Client: My target is a bacterial HTH arsR-type domain-containing protein: MDLKTATEIGKCLSNETRFQIMEWLKEPEKNFPPHETLKHFNDGVCVTYIQEKAGLSQSTISTYLTNMEKCGLLISTRHGKWSYLKRNENTIGKFIKFLK

My starting binder is a nanobody: EVQLVESGGGLVQAGGSLRLFCAASGFTVSIGNMAWLRQAPGKRREWVAYIYKDGRIFYADSVRDRFTISRDNAKNTVSLQMNSLKPEDTAIYFCAARANPDDDDDSSGPPLTHWGQGTQVTVSS

The two are predicted to dock like this:
């Protein structure tokens, strides 16, 4: 991971809500109700559940999650009409190693 | 049009109990997935309890074993029985519903589309 990439991740995390989303996604089963059809969190949490827990407008949360995906912190997987988001542990691990 | 109206809020002493009700109206909308959420002053809104149309029920860890969500389809209502109340349960409690459009293929579906105005619960120490 180079300095430019680490800087973009830092910019992504420069917001308390985006930090909070990363923390919630550490333990999806504790923080979110199970999905109705997709009965696991292996591909992450549906964007609607994240929006509802954050209590923000759809436009605001969509911007946040898009930025977090683009900086490499989140992985998005689509099932039907909805996106599911999980932590990119590989990117997070590289960022932590960079800071050490 | 779907309307959700909460009732049963009020002031109660710590250790006490309270039952909230959410009355739904609207002849064109099936109440499939229902939730109770709460927001304390200066805090983010949080999920309290969720009931799916298939009957699965889930609670936030902070309220597990103290709160019980139930649904009465004949009365078109959802209720939240709150026992062993604590001061940290003080919040505005919202009832909300997720409509299930024809093309949804998972349980999270569209966002919660219908919200009540909220009912205040205050737990005194």

Where do they meet?

Consultant: With each chain numbered sequentially, the site spans the target's loop from Phe32 to Lys39, a helix bearing Thr48, Tyr49 and Glu52, and the strand residues Trp82 and Tyr84. The structures are computed, so every effect on binding is a prediction rather than a measurement.

Client: What do the swaps P110Y and L112P do in the binder's CDR3?

Consultant: Predicted binding is weaker than for the starting design, which remains the reference. Pro110 originally rests against target Trp82, and the Leu112 backbone hydrogen-bonds to target Glu52. Proline cannot donate a backbone hydrogen bond, a possible cost, but the variant's placement is uncertain.

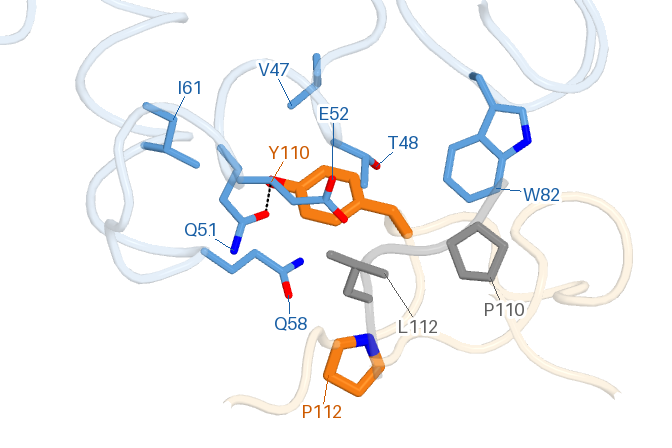
P110Y and L112P near target Glu52 and Trp82, with old side chains gray, new ones orange and target residues blue. In every panel, a dashed line is a polar contact in that particular model; some don't hold up in repeat predictions, and the text doesn't count them.

Client: How about Y52F in CDR2 with R98K in CDR3?

Consultant: Predicted binding is essentially unchanged, so the reference stays. Lacking the hydroxyl, Phe52 keeps its packing but loses hydrogen bonds to target Tyr49 and the Pro34 backbone. Position 98 leaves target Tyr49 and trades a salt bridge with Glu52 for one with Glu36, which may compensate.

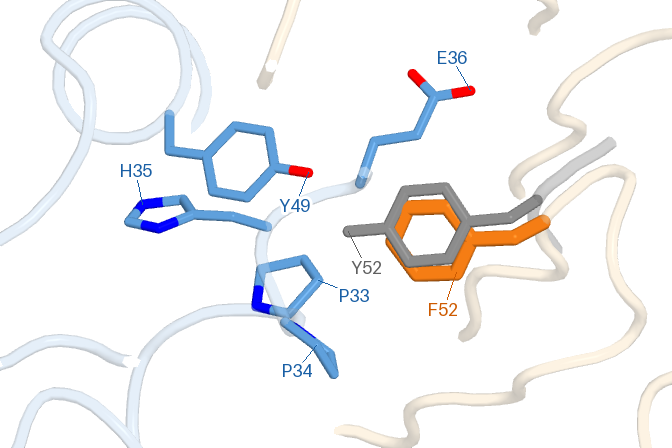
Y52F beside target Pro34, Glu36 and Tyr49.

Client: And Y50K and Y52N in CDR2, plus G109S in CDR3?

Consultant: These are expected to hurt. Binder Tyr50 and Gly109 only graze the target, whereas Tyr52 lies against target Pro34 and Glu36. Losing that ring may matter, though the new contacts cannot be assigned reliably.

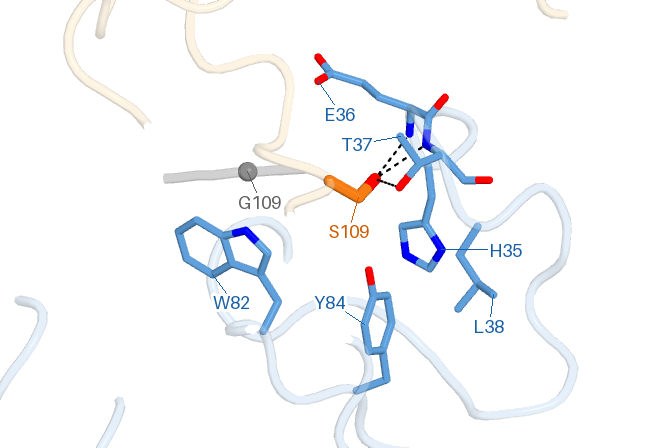
G109S near target Thr37, Trp82 and Tyr84.

Client: What about F58Q in CDR2 with D106R in CDR3?

Consultant: The pair is predicted to impair binding. It removes a ring that covers target Pro33 and Pro34, and reverses the charge of a residue that hydrogen-bonds to target Tyr84. With no dependable pose, either could be responsible.

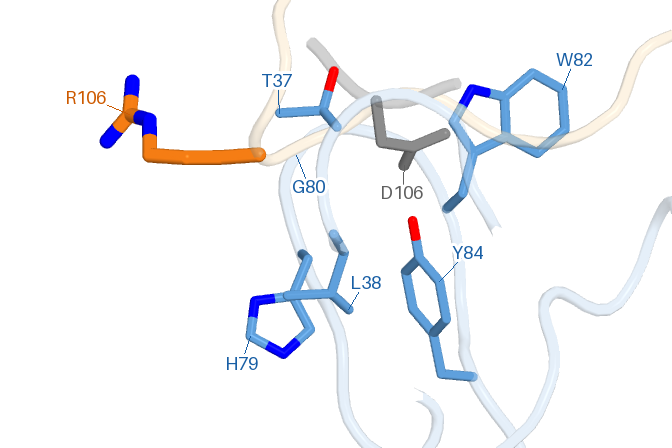
D106R overlaid on the earlier pose, near target His79, Trp82 and Tyr84.

Client: Suppose N33E in CDR1 accompanies P110Y and L112P?

Consultant: Predicted binding is weaker. Binder Asn33 hydrogen-bonds to target Glu36, so glutamate could bring two negative charges together. However, the pose is unresolved, and the other two swaps are already unfavorable without it.

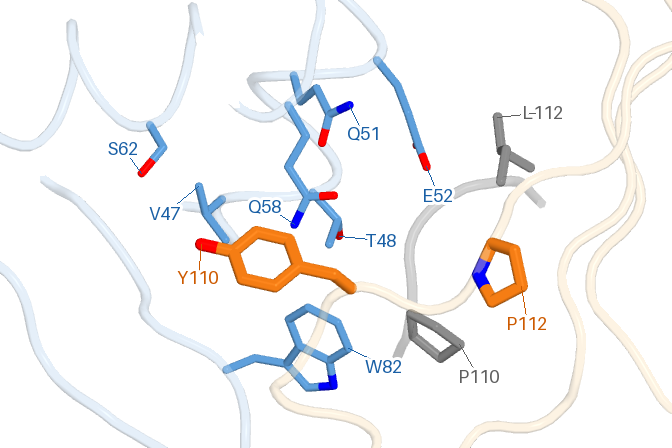
P110Y and L112P overlaid on the earlier pose, near target Glu52 and Trp82.

Client: What happens with D105S, S108F and P111S in CDR3?

Consultant: Expected binding is about level, and the reference stands. Originally, Asp105 brushes target Lys81, Ser108 meets target Cys46 and Tyr49, and Pro111 meets target Thr48. The variant cannot be placed confidently, so contacts do not explain this tolerance.

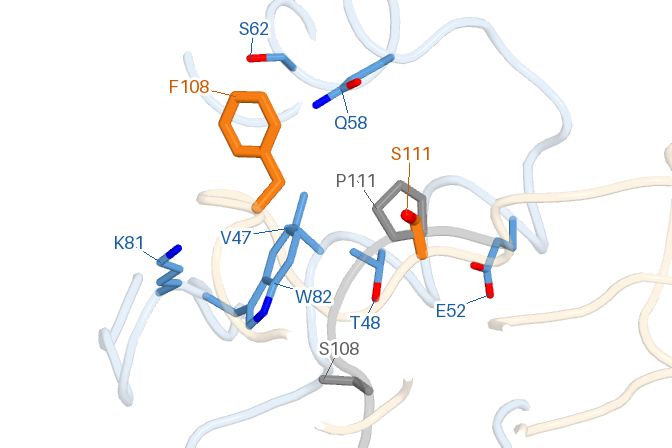
S108F and P111S overlaid on the earlier pose, near target Thr48 and Trp82.

Client: And the CDR3 neighbors S107E and S108H?

Consultant: They are expected to hurt. Binder Ser107 hydrogen-bonds to the target backbone at His35, Glu36 and Thr37. Two larger residues might disturb that close fit, but their arrangement is uncertain.

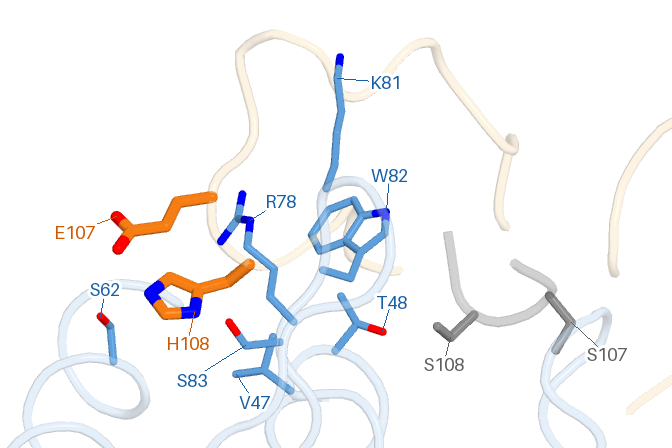
S107E and S108H overlaid on the earlier pose, near target Thr48, Lys81 and Trp82.

Client: How do N33Q, Y52Q and P111L fare?

Consultant: Predicted binding weakens. The swaps alter the partners of target Glu36, Pro34 and Thr48, replacing two rings with flexible chains. Packing may suffer, although no trustworthy pose shows how.

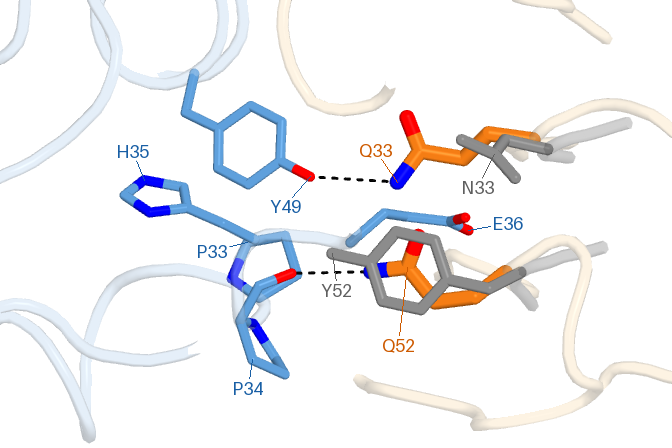
Y52Q and N33Q near target Pro34, Glu36 and Tyr49.

Client: What about N33T, F58M and S108L?

Consultant: This variant is predicted to impair binding. Threonine may not reach target Glu36, methionine lacks a flat face for target Pro33 and Pro34, and leucine adds nonpolar bulk near target Cys46. These are inferences, since the pose is unclear.

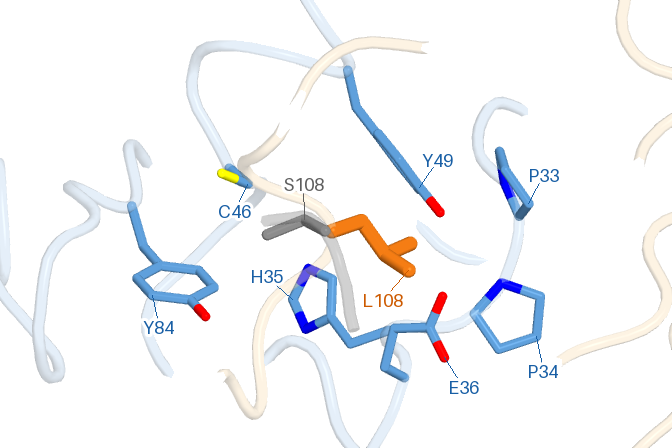
S108L near target His35, Cys46 and Tyr49.

Client: And F58W with S108D?

Consultant: Predicted binding is much stronger, and this variant becomes the reference. Trp58 keeps the packing against target Pro33 and Pro34. Where Ser108 simply touched target Cys46 and Tyr49, Asp108 hydrogen-bonds to target Tyr84 and the backbone of Glu36, Thr37 and Leu38. A carboxylate can accept several hydrogen bonds from a loop's backbone amides, a plausible source of the gain, though neither swap is tested alone.

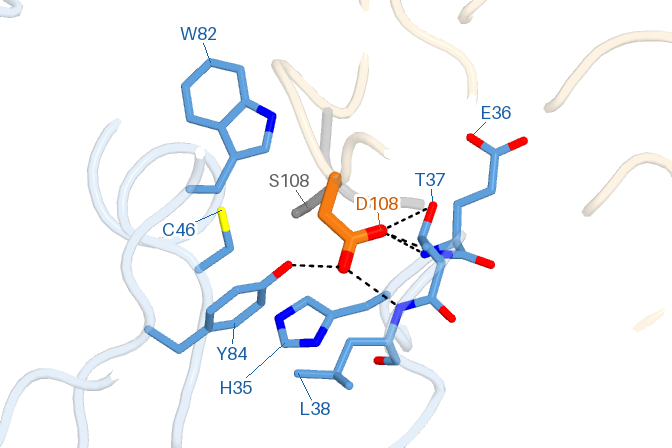
S108D among target Glu36, Thr37, Leu38 and Tyr84.

Client: From there, what do Y52F, W58F and S107P do?

Consultant: The modelled interface deteriorates sharply. Both phenylalanines still lie against the target loop, but position 52 loses its hydrogen bond to the target Pro34 backbone. Pro107 also gives up serine's bonds to target Thr37 and Trp82, suggesting that packing cannot replace these polar links.

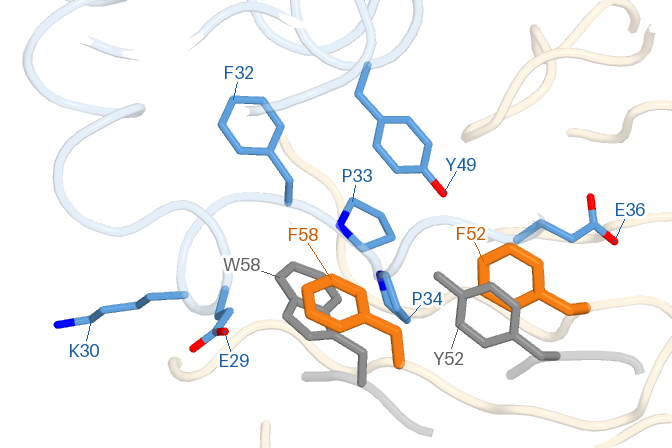
W58F and Y52F beside target Phe32, Pro33 and Pro34.

Client: How about N33R, with R56D in CDR2 and T113Q in CDR3?

Consultant: Predicted binding holds roughly steady, so these are not kept. Arg33 turns a hydrogen bond with target Glu36 into a salt bridge. Asp56 removes a positive charge near target Lys39 but, like Gln113, finds no lasting partner. Packing lost elsewhere, at target Lys53 and Thr48, may offset any benefit.

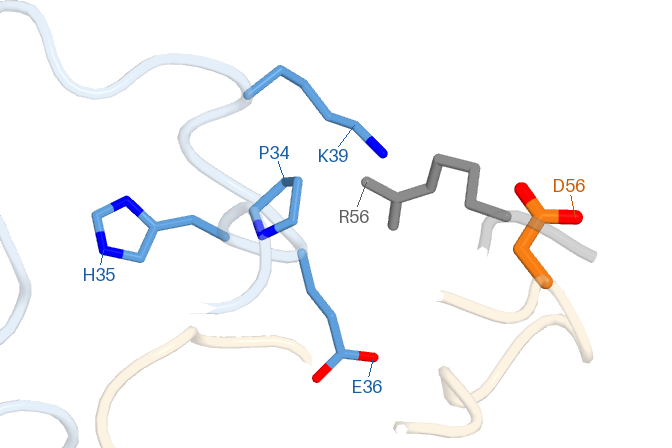
R56D near target Glu36 and Lys39.

Client: What follows from D108S, G109M and P111W?

Consultant: Predicted binding is far weaker. Ser108 retains none of aspartate's network, and Met109 loses glycine's backbone hydrogen bond to target Thr48. Trp111 touches target Thr48 and Gln51 but gives up Tyr49 and Glu52. The binder's CDR3 seems to lose its anchoring while gaining awkward bulk.

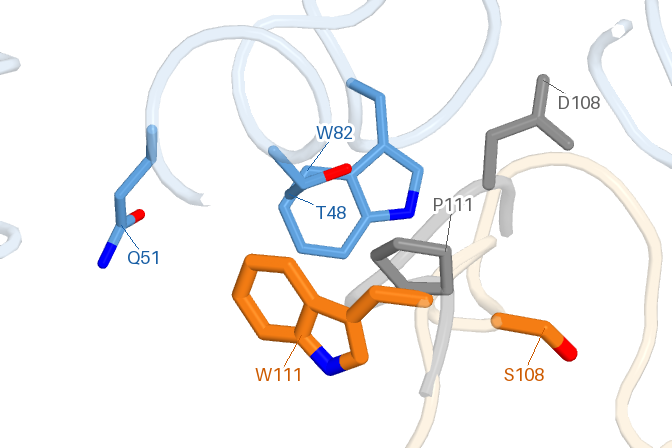
D108S and P111W near target Thr48, Gln51 and Trp82, with the old binder overlaid on the new pose.

Client: And Y52F, S107P and D108G?

Consultant: Together they are expected to hurt. Gly108 offers just a backbone hydrogen bond to target Tyr84 in place of aspartate's network. Phe52 and Pro107 still contact the target but lose hydrogen bonds to its Pro34 and Thr37, so the hold on that loop probably loosens.

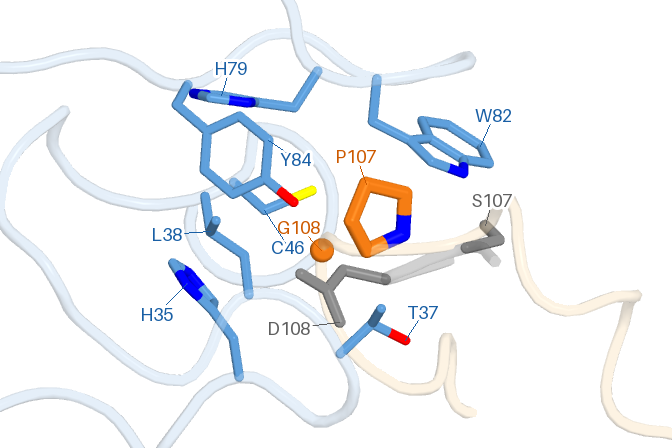
D108G and S107P near target Thr37, Leu38 and Tyr84.

Client: What if N33R is paired with P110W?

Consultant: The modelled interface improves, giving a new reference. Arg33 forms a salt bridge with target Glu36, and Trp110 replaces proline against target Trp82, offering a broader aromatic surface. N33R also appears in an earlier neutral variant, which hints that tryptophan contributes, but the differing companion swaps prevent firm credit.

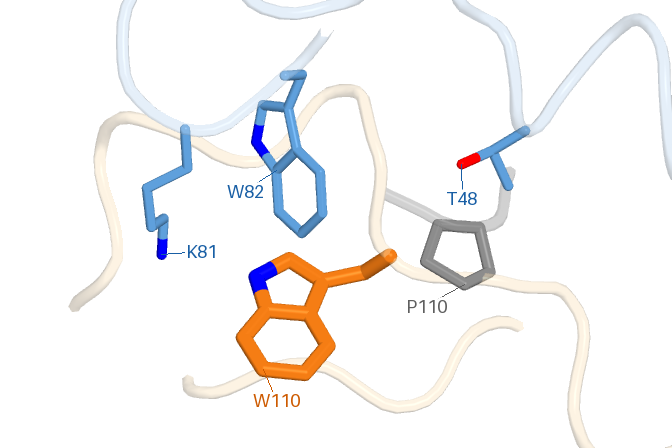
P110W beside target Thr48, Lys81 and Trp82.

Client: How do D108G and W110Y compare with that?

Consultant: They are predicted to impair binding. Tyr110 stays against target Trp82 and adds a hydrogen bond to target Lys81, but Gly108 only skims the surface. Losing aspartate's bonds to the target loop and Tyr84 probably outweighs that addition.

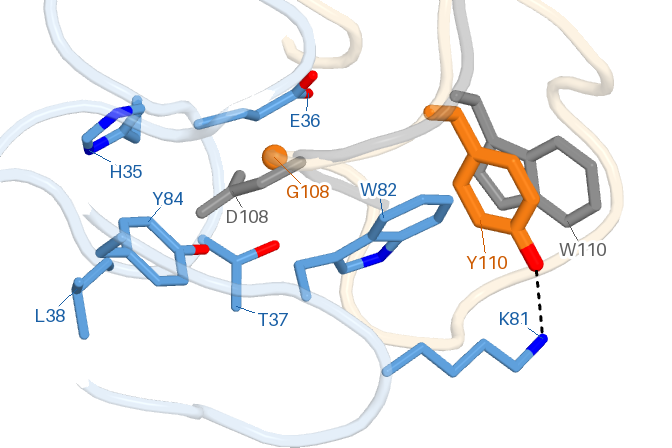
D108G and W110Y near target Thr37, Lys81, Trp82 and Tyr84.

Client: And W110Y with L112K?

Consultant: Predicted binding is much weaker. The binder shifts, leaving Tyr110 scarcely in contact with target Trp82, while Lys112 loses leucine's packing and backbone bond to target Glu52. Lysine might seem suited to that glutamate, yet no salt bridge forms. Tyr110 packs normally in the previous variant, so L112K may drive the shift.

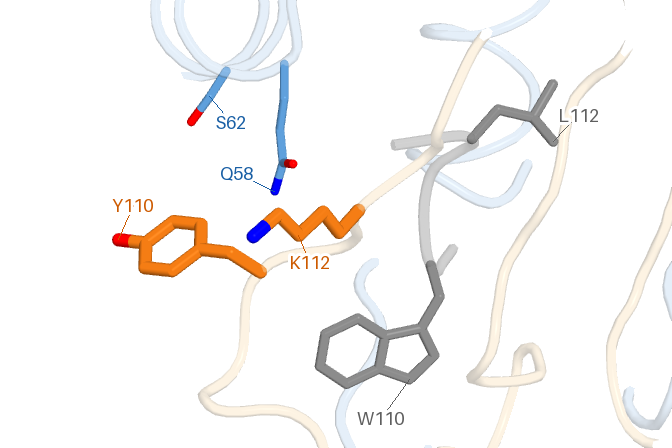
W110Y and L112K near target Gln58 and Ser62, with the old binder overlaid on the new pose.

Client: What about just Y52F and W58F?

Consultant: The modelled interface deteriorates. Both rings keep their packing, but Phe52 cannot hydrogen-bond to the target Pro34 backbone, and other binder residues lose contacts with target Glu36, Tyr49 and Glu52. Y52F is tolerated earlier alongside R98K, so the hydroxyl may not be the whole explanation.

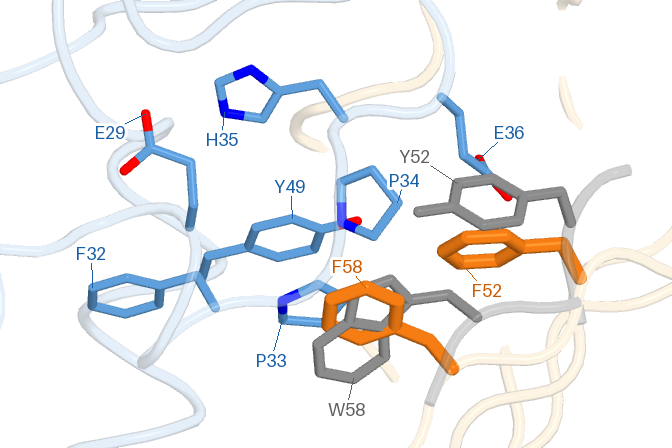
Y52F and W58F beside target Pro33, Pro34 and Glu36.

Client: What do K53R in CDR2, S107M and T113Q do?

Consultant: They are expected to help, and the variant becomes the reference. Met107 loses serine's side-chain bond to target Thr37 but keeps the backbone one and adds packing against target Glu36. Binder Arg53 preserves lysine's backbone bond to target Glu36, and position 113 still has no stable contact. Methionine's packing may contribute, but it is not isolated.

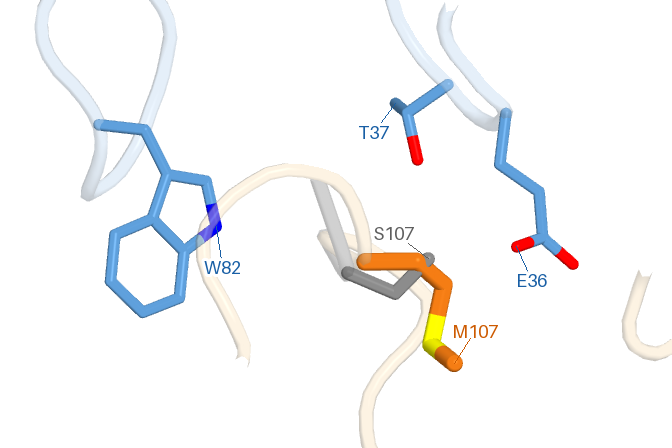
S107M near target Glu36, Thr37 and Trp82.

Client: Which design comes out best overall?

Consultant: That one, with far stronger predicted binding than the start. It carries N33R, K53R, F58W, S107M, S108D, P110W and T113Q: EVQLVESGGGLVQAGGSLRLFCAASGFTVSIGRMAWLRQAPGKRREWVAYIYRDGRIWYADSVRDRFTISRDNAKNTVSLQMNSLKPEDTAIYFCAARANPDDDDDMDGWPLQHWGQGTQVTVSS

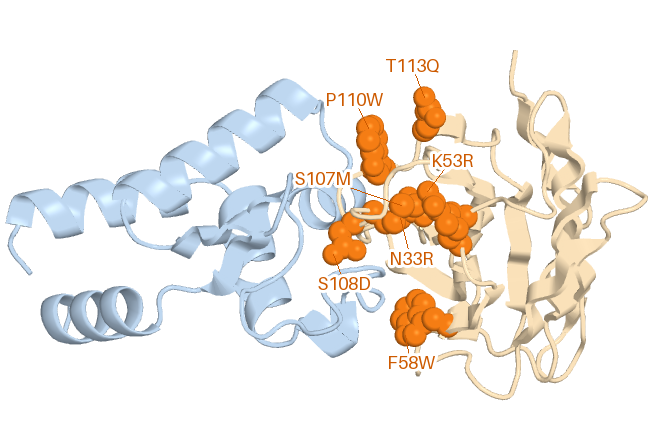
The final complex, with the target pale blue, the binder pale orange and side chains that differ from the start as orange spheres.

Client: So what does this target want from a binder?

Consultant: The predictions favor a short acidic side chain at binder position 108, bonding to the target's Glu36 to Leu38 backbone and Tyr84. Around it they favor aromatics: Tyr52 and Trp58 against the target's proline pair, and Trp110 against target Trp82. Positive Arg33 and Arg98 pair with target Glu36 and Glu52, while the backbones of Met107, Gly109 and Leu112 bond to target Thr37, Thr48 and Glu52. The binder's framework takes part too, with Trp47 spanning the target's loop and helix.

They disfavor replacing binder Asp108 with serine or glycine, removing the rings at 52 or 58, putting proline at 107, and putting proline or lysine at 112. Because the swaps always come in groups, these preferences rest on combinations and their modelled contacts.